# Interface mutations in an antibody Fv designed against a nucleoside diphosphate kinase regulator

## The starting design

The starting design was an antibody Fv, a pair of heavy and light variable domains, modelled against a nucleoside diphosphate kinase regulator from Pseudidiomarina. All structures and all effects of mutation were inferred by computation rather than measured. Residues are numbered sequentially along each chain.

Target sequence: MSILPEIVISKHDLQRLETLLEKQKAGDEYAAKLEDELARARIVAQSELPEGVVTMNSRVRFEIIESGKVFEKRLCYPEERVNDHDDISVLTAVGSSLIGLSEGATIPWSHNGKPLTVRVTAVFPPAA

Starting design: VH: QVQLVQSGAEVKKPGASVKVSCKASGYTFFVLGVHWVRQAPGQGLEYMGWIKMRRGRTNYAQKFQGRVTMTRDTSISTVYMEVRRLRSDDTAVYYCATLNRYSGVWGQGTLVTVSS VL: DIVMTQSPSSLSASVGDRVTITCRASQNIDNNLHWYQHEPGKAPKLLIYAASNRQGGVTSRFSGSGSGTDFTLTISTLQPEDFATYYCLQLNGNLGTFGGGTKVDIK

The two are predicted to dock like this:
């Protein structure tokens, strides 16, 4: 297994994420992926969450390094998604990999069989 | 404070099955999974596999595939580990644990003795 | 499955000795190597997580080092309560693997 960056998850987000996972169909691959990611997380109190960590409802700017394409989306719960342009659900291939990452972290990603590198370049906290 | 409480000791004959329970109490994050580890007399710790409480997903170490089944009852925060077709070398203390790379909370252990 | 090779399998030492225990993984596991202390009749106790991080409440006599495939647990000044069996564990969110253990006995 390739090296994966560490992830940090607040107890607050984790409680709601566990409820979300419980509701998903058996065999849902993104629920399984999210479950596996959360299993390796460092779990902290909300007040102890470091700056620049991707949380639920934060806005995340990320780059596909190979192409230089940049995206900025709110990481959201599926039921709160408004549209694909502005939002990315935590129950997607990329969304499940973003939760808990720090600014500067990179993750591997495959698109059409090609290996790509996604880098988190900025994280903006959820709107107050 | 998470506590894992396991069912009591069992004595079984070769060929039988055993099912050990592990109940979580207190504040628990089940995404960590419940892992099972055993130790035979005079032997080291042996990792068996894990089960995820919320969705019931399982994974077993190669040695145990086909003989071990893990299940859960989410309503009572309990997982079960069953070993079938018991042999004398399955005699061991069986532990459940919630583990990740930062922490480990362990049950008290359950002695399973397999003797003819 | 990842194989963990731990050595030595046993050693004899005196109070005050420096003890070194090693584990080698069959493939790169980054820093996902943890050290446990195990006494008969008790559940295993986590000493070092992620190769080098001391768990809360663990004395500074214990330290861990290494990354990739080669890892070391060091007890700088052995105390009477340190006579136990030590295990390395590779684990990162999926199947774990223990090393064979190292029994530390009084000389």
């Amino acid at each position: 297994m390739s090296i994966l960056p560490e992830i940090v998850i607040s107890k607050h987000d984790l409680q709601r994420l566990e409820t979300l996972l419980e509701k998903q169909k058996a065999g849902d691959e993104y629920a399984a992926k999210l479950e596996d990611e959360l299993a390796r997380a460092r779990i902290v109190a909300q007040s102890e969450l470091p700056e620049g960590v991707v949380t639920m409802n934060s806005r995340v700017r990320f780059e596909i390094i190979e192409s230089g394409k940049v995206f900025e989306k709110r990481l959201c719960y599926p039921e709160e998604r408004v549209n694909d342009h502005d939002d990315i659900s935590v129950l997607t291939a990329v969304g499940s990999s973003l939760i808990g990452l720090s600014e500067g972290a990179t993750i591997p990603w495959s698109h059409n069989g090609k290996p790509l590198t996604v880098r988190v370049t900025a994280v903006f906290p959820p709107a107050a | 404070q998470v506590q894992l409480v396991q069912s009591g000791a069992e004595v079984k004959k070769p060929g039988a099955s055993v099912k050990v329970s592990c109940k979580a109490s207190g504040y628990t994050f089940f995404v960590l999974g419940v892992h099972w580890v055993r130790q035979a007399p005079g032997q080291g710790l042996e990792y068996m596999g894990w089960i995820k409480m919320r969705r019931g997903r399982t994974n077993y170490a190669q040695k145990f595939q086909g003989r071990v089944t893990m299940t859960r009852d989410t309503s009572i925060s309990t997982v079960y580990m069953e070993v079938r077709r018991l042999r004398s070398d399955d005699t061991a203390v069986y532990y459940c644990a919630t583990l990740n790379r930062y922490s480990g909370v362990w049950g008290q252990g359950t002695l399973v003795t397999v003797s003819s | 499955d990842i194989v963990m090779t731990q050595s030595p399998s046993s050693l004899s030492a005196s109070v005050g000795d420096r003890v070194t225990i090693t584990c080698r993984a069959s493939q790169n596991i980054d820093n996902n190597l943890h050290w446990y202390q195990h006494e008969p009749g008790k559940a295993p106790k986590l000493l070092i997580y992620a190769a080098s991080n001391r768990q809360g409440g663990v004395t500074s006599r214990f330290s861990g080092s290494g990354s990739g495939t080669d890892f070391t647990l060091t007890i700088s000044t052995l105390q009477p309560e340190d006579f136990a069996t030590y295990y390395c564990l590779q684990l990162n969110g999926n199947l774990g693997t223990f090393g064979g253990g190292t029994k530390v006995d009084i000389k």

The heavy chain lay across a largely helical face of the target. In CDR-H1, the backbone of heavy Phe30 and Val31 hydrogen-bonded to target Glu18, while heavy Phe29, Val31 and Leu32 covered a nonpolar patch formed by target Leu14, Leu38, Ala39 and Ile43. In CDR-H2, heavy Arg54 formed salt bridges with target Glu18 and Glu22, heavy Arg55 with target Glu35, and heavy Arg57 with target Glu35 and Asp36. CDR-H3 reached target Ala41 and Arg42, and light Asp30 rested against target Ile3.

## Round 1: heavy Gly33→Pro

Binding was examined for heavy Gly33→Pro, and the prediction was a gain over the starting design. The glycine at the end of CDR-H1 had made no consistent contact, and the proline only grazed target Ala39. Nearby, heavy Lys52 gained a salt bridge to target Asp36, and heavy Arg54 shifted from target Glu22 toward Glu35. Proline restricts the backbone, so it may have helped by setting the loop's shape. This variant became the running best.

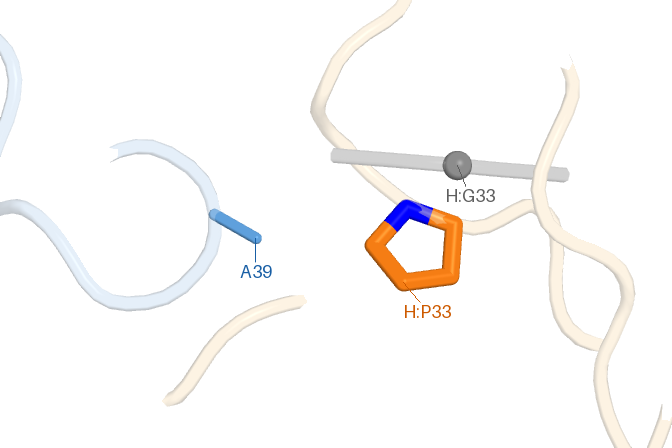
Heavy Gly33→Pro beside target Ala39, with the old side chain in gray, the new one in orange and the target in blue. In every panel, a dashed line is a polar contact in that particular model; the text counts only contacts that most of the models share.

## Round 2: heavy Phe30→Val

The heavy Phe30→Val variant was predicted to bind the target less well than the running best. Valine still lay against target Glu18, but lost the backbone hydrogen bond to it and the packing against target Glu22. Heavy Leu32 also left target Ile43. In this setting the substitution seemed to unseat CDR-H1, and it was not retained.

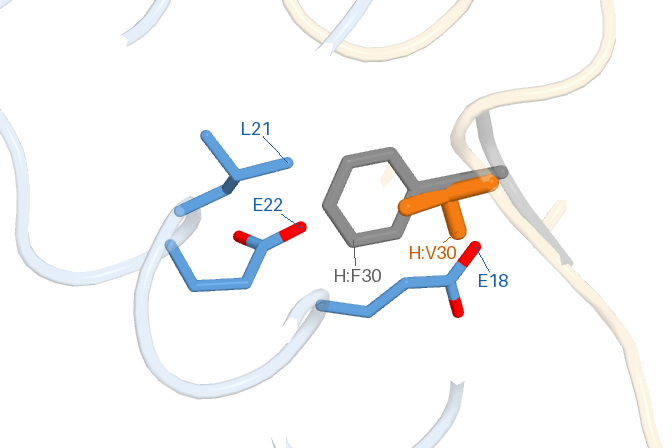
Heavy Phe30→Val with target Glu18, Leu21 and Glu22.

## Round 3: heavy Arg54→Lys

The binder with heavy Arg54→Lys fell far short of the running best in predicted binding. The arginine in CDR-H2 had both packed against target Glu35 and formed a salt bridge with it, whereas lysine paired with target Glu22. Positive charge alone was apparently insufficient, perhaps because lysine lacks arginine's flat guanidinium group and its several hydrogen-bond donors. Arginine was kept.

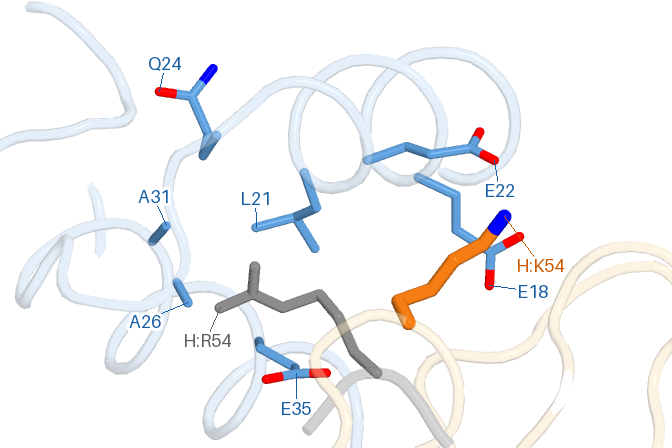
Heavy Arg54→Lys among target residues including Glu18, Glu22 and Glu35.

## Round 4: heavy Thr28→Gly

In this binder, heavy Thr28→Gly strengthened predicted binding. Threonine had only brushed target Glu18, but glycine formed a backbone hydrogen bond to it. Heavy Tyr27 moved onto target Leu14 and Ile43, while heavy Phe29 gave up its packing against target Lys11, Leu14 and Glu18. Removing the branched side chain probably let CDR-H1 turn its backbone toward the carboxylate. The mutation was carried forward.

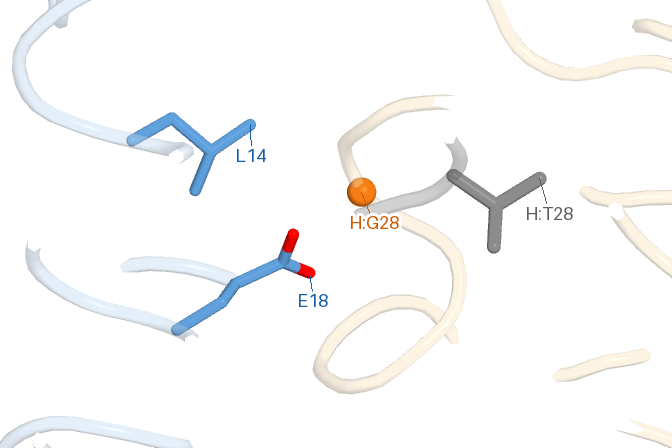
Heavy Thr28→Gly with target Leu14 and Glu18, the old binder laid onto the new pose.

## Round 5: heavy Phe30→Asn

Introducing heavy Phe30→Asn made the Fv a looser predicted partner for the target. Asparagine kept the backbone bond to target Glu18 and added a hydrogen bond to target Glu22, but no longer packed against Leu21 or Glu22 on that helix. Neighbouring heavy Val31 lost its hold on target Glu18. The new polar contact seemingly did not repay these losses, and phenylalanine stayed.

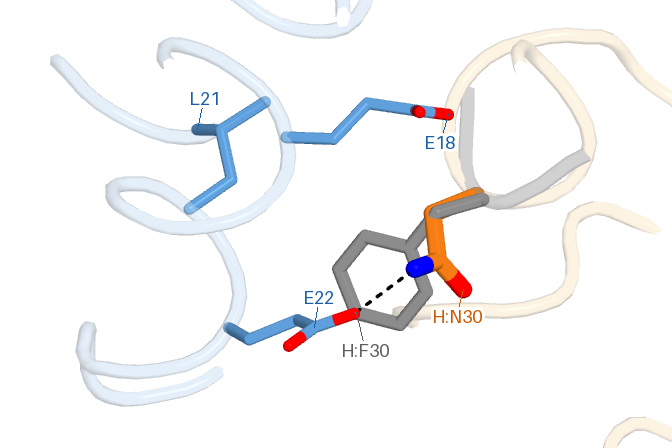
Heavy Phe30→Asn with target Glu18, Leu21 and Glu22.

## Round 6: heavy Phe29→Ala + light Asn32→Tyr

For heavy Phe29→Ala + light Asn32→Tyr, the computed result was a gain in binding over the running best. Heavy Phe29 had been contributing only a backbone bond to target Glu18, which the alanine merely skimmed in this model. In CDR-L1, tyrosine made faint contact with target Ile3 and Leu4, where asparagine had had no stable partner. These marginal contacts did not explain the gain, and neither mutation could be credited alone. Both were carried forward.

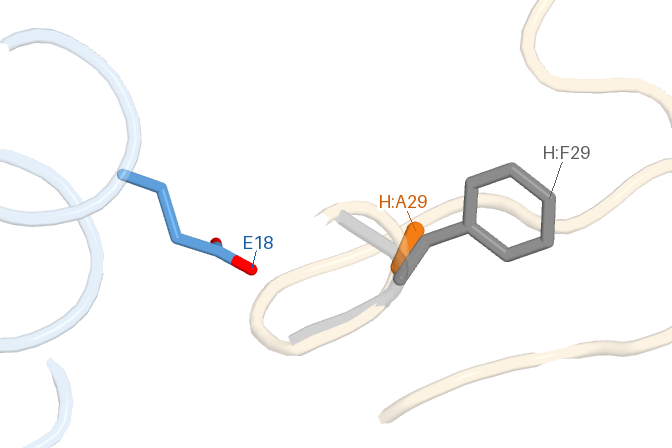
Heavy Phe29→Ala beside target Glu18.

## Round 7: heavy Lys52→Met

The heavy Lys52→Met variant was expected to bind about as well as the running best. The lysine's salt bridge to target Asp36 gave way to methionine packing against target Glu35, which heavy Arg55 now also lay against. The added packing may have offset the lost charge pair. With no clear advantage, the mutation was not adopted.

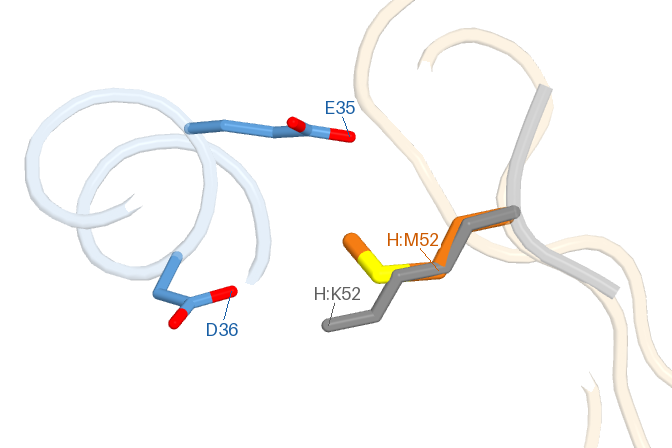
Heavy Lys52→Met with target Glu35 and Asp36.

## Round 8: heavy Tyr27→Phe + light Tyr32→Gln

The binder with heavy Tyr27→Phe + light Tyr32→Gln roughly matched the running best in predicted binding. Heavy Tyr27 had packed against target Lys11, Leu14 and Ile43, whereas phenylalanine lay against target Lys11 and Gln15. The light glutamine lost the faint contacts with target Ile3 and Leu4. Neither the heavy-chain hydroxyl nor the light-chain ring appeared essential, although opposing effects could have cancelled. Both tyrosines remained.

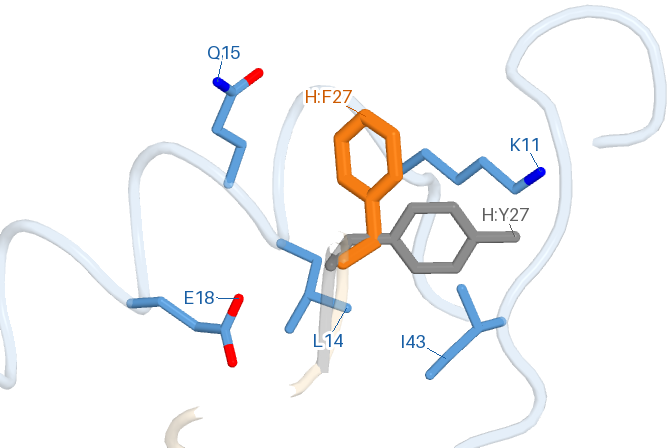
Heavy Tyr27→Phe with target Lys11, Leu14, Gln15, Glu18 and Ile43.

## Round 9: heavy Val31→Arg

Heavy Val31→Arg sharply reduced predicted binding. Valine had packed against target Glu18 and Leu38 while bonding to Glu18 through its backbone. Arginine stretched across target Leu14, Leu38 and Ile43 and hydrogen-bonded to the Leu38 backbone, but heavy residues 28, 30 and 31 all lost their backbone bonds to target Glu18. Fitting a long, charged side chain into this nonpolar patch probably displaced the loop. Valine was retained.

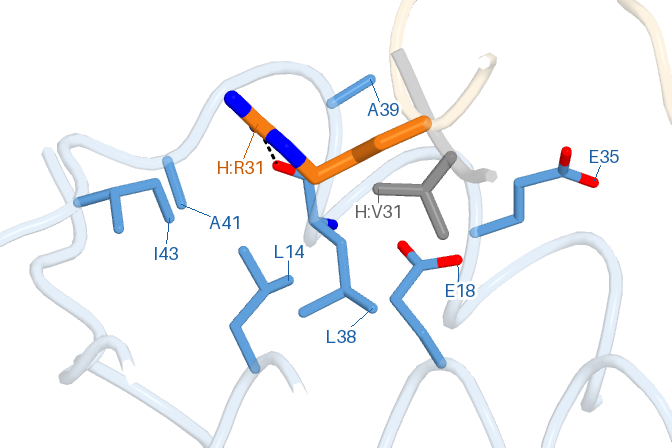
Heavy Val31→Arg among target residues including Leu14, Glu18, Leu38 and Ile43.

## Round 10: heavy Lys52→Pro + heavy Tyr102→His

With heavy Lys52→Pro + heavy Tyr102→His, the Fv became a much looser predicted partner. Lysine had paired with target Asp36, and the CDR-H3 tyrosine had packed against target Glu6, Ala41 and Arg42. The variant could not be placed reliably on the target, so its contacts were unknown. Proline might have distorted CDR-H2, or the smaller histidine might have covered too little surface, but the effects could not be separated. Neither was kept.

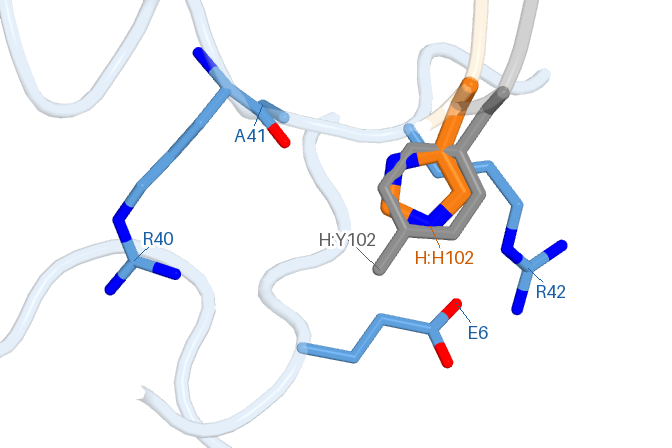
Heavy Tyr102→His with target Glu6, Arg40, Ala41 and Arg42.

## Round 11: heavy Phe30→Val

When heavy Phe30→Val was examined in the current running best, the prediction was a gain in binding. Valine gave up contact with target Leu21 but, unlike in round 2, preserved both the backbone bond to target Glu18 and the packing against Glu22. Heavy Arg55 also gained packing against target Glu35. The intervening mutations, most plausibly the adjacent heavy Gly28 and Ala29, may have let the loop seat a smaller residue. Valine was carried forward.

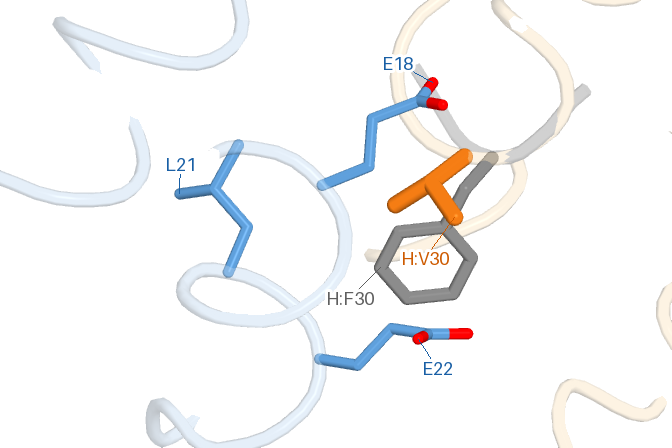
Heavy Phe30→Val with target Glu18, Leu21 and Glu22.

## Round 12: heavy Arg54→Ile

The heavy Arg54→Ile variant was predicted to bind far more weakly than the running best. By this stage the arginine packed against target Leu21 and Glu35, formed a salt bridge with Glu35, and hydrogen-bonded to the backbone of target Gln24 and Lys25. Isoleucine offered only packing, against target Glu18, Leu21 and Glu22, and heavy Arg55 lost its salt bridge to target Asp36. Nonpolar contact apparently could not replace the polar network, and arginine stayed.

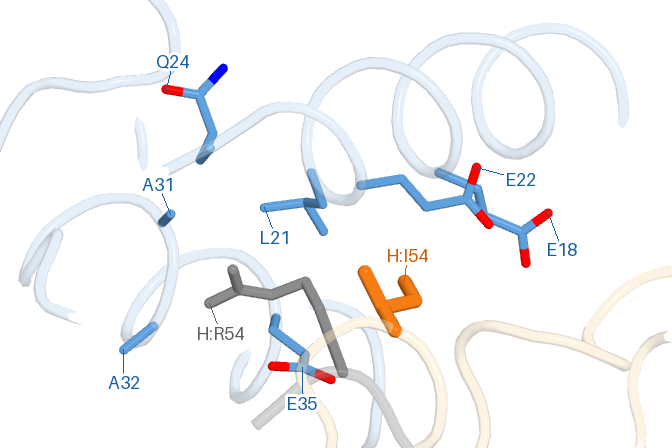
Heavy Arg54→Ile among target residues including Glu18, Leu21, Glu22 and Glu35.

## Round 13: heavy Val30→Glu

The binder with heavy Val30→Glu substantially underperformed the running best in predicted binding. Glutamate maintained the backbone bond and packing with target Glu18, but replaced the packing against target Glu22 with a close approach of two negative charges. Repulsion from this acidic helix was the likely cause, although heavy Tyr102 also lost a hydrogen bond to target Glu6. The mutation was discarded.

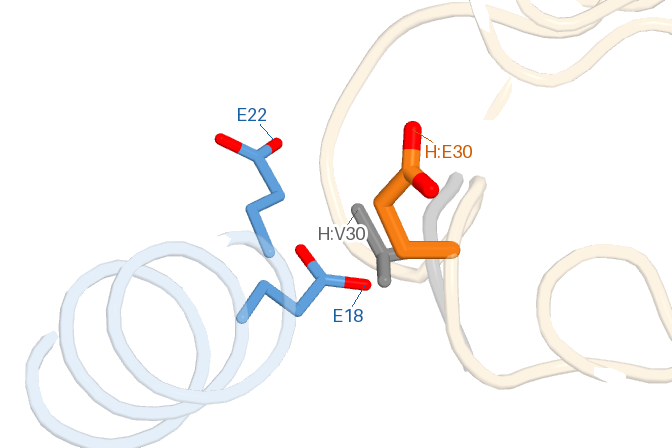
Heavy Val30→Glu with target Glu18 and Glu22.

## Round 14: heavy Val31→Thr + heavy Tyr102→Leu

Together, heavy Val31→Thr + heavy Tyr102→Leu greatly reduced predicted binding. Valine had packed against target Glu18, Glu35 and Leu38, while tyrosine had hydrogen-bonded to target Glu6 and covered Glu6, Ala41 and Arg42. No dependable arrangement of the complex emerged. Threonine brought a hydroxyl to a position suited to packing, and leucine lacked tyrosine's ring and hydroxyl, so either could have been responsible. Both were set aside.

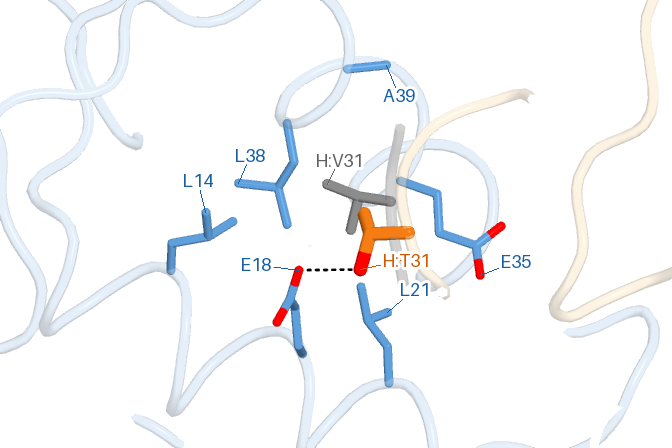
Heavy Val31→Thr among target residues including Leu14, Glu18, Glu35 and Leu38.

## Round 15: heavy Arg54→Tyr

Introducing heavy Arg54→Tyr left the target with a far looser predicted partner. Tyrosine occupied much the same site, packing against target Leu21, Gln24, Ala31 and Glu35. It hydrogen-bonded to the target Lys25 backbone and, through its own backbone, to target Glu35. However, the salt bridge to Glu35 and the bond to the Gln24 backbone were gone. Lysine, isoleucine and tyrosine had all forfeited that salt bridge, suggesting that both the charge and the shape of arginine mattered. Arginine was retained.

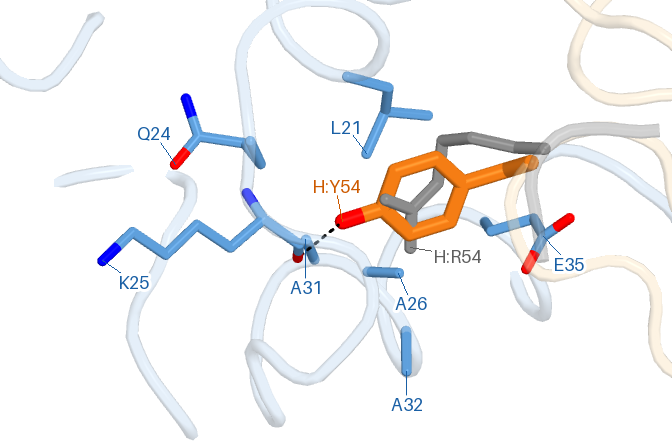
Heavy Arg54→Tyr among target residues including Leu21, Gln24, Lys25, Ala31 and Glu35.

## The final design and the target's preferences

The best design came from round 11 and carried heavy Thr28→Gly + heavy Phe29→Ala + heavy Phe30→Val + heavy Gly33→Pro + light Asn32→Tyr. It was predicted to bind far better than the starting design, with a confidently modelled interface.

Final design: VH: QVQLVQSGAEVKKPGASVKVSCKASGYGAVVLPVHWVRQAPGQGLEYMGWIKMRRGRTNYAQKFQGRVTMTRDTSISTVYMEVRRLRSDDTAVYYCATLNRYSGVWGQGTLVTVSS VL: DIVMTQSPSSLSASVGDRVTITCRASQNIDNYLHWYQHEPGKAPKLLIYAASNRQGGVTSRFSGSGSGTDFTLTISTLQPEDFATYYCLQLNGNLGTFGGGTKVDIK

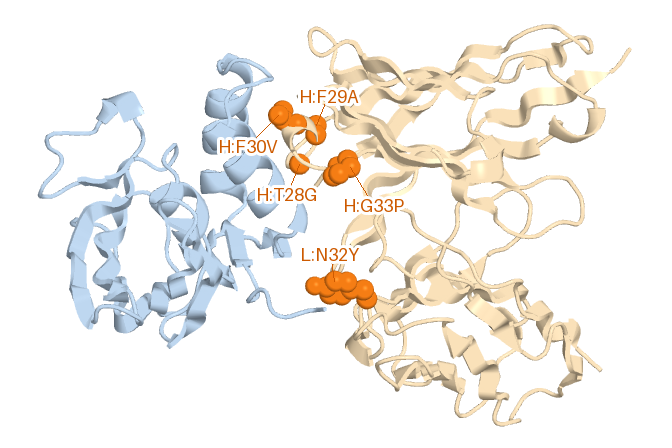
The final complex, with the target in pale blue, the binder in pale orange and the side chains that differ from the start as orange spheres.

The predictions favored a CDR-H1 that presented its backbone to target Glu18, as heavy residues 28 to 31 all did in the final model. This went with glycine at heavy 28, alanine at 29, proline at 33 and compact, nonpolar valines at 30 and 31, although valine at 30 helped only after other mutations were in place.

In CDR-H2, they favored arginine at heavy 54, bridging target Glu35 and the backbone of target Gln24 and Lys25. Heavy Arg55, never varied, paired with target Glu35 and Asp36, while heavy 52 accepted lysine or methionine. In CDR-H3, tyrosine at heavy 102, against target Glu6, Ala41 and Arg42, appeared worth keeping, although it was only replaced alongside other mutations.

The predictions argued against a polar or especially an acidic side chain at heavy 30, a long, charged one at heavy 31, and replacing heavy Arg54, even with another positive residue.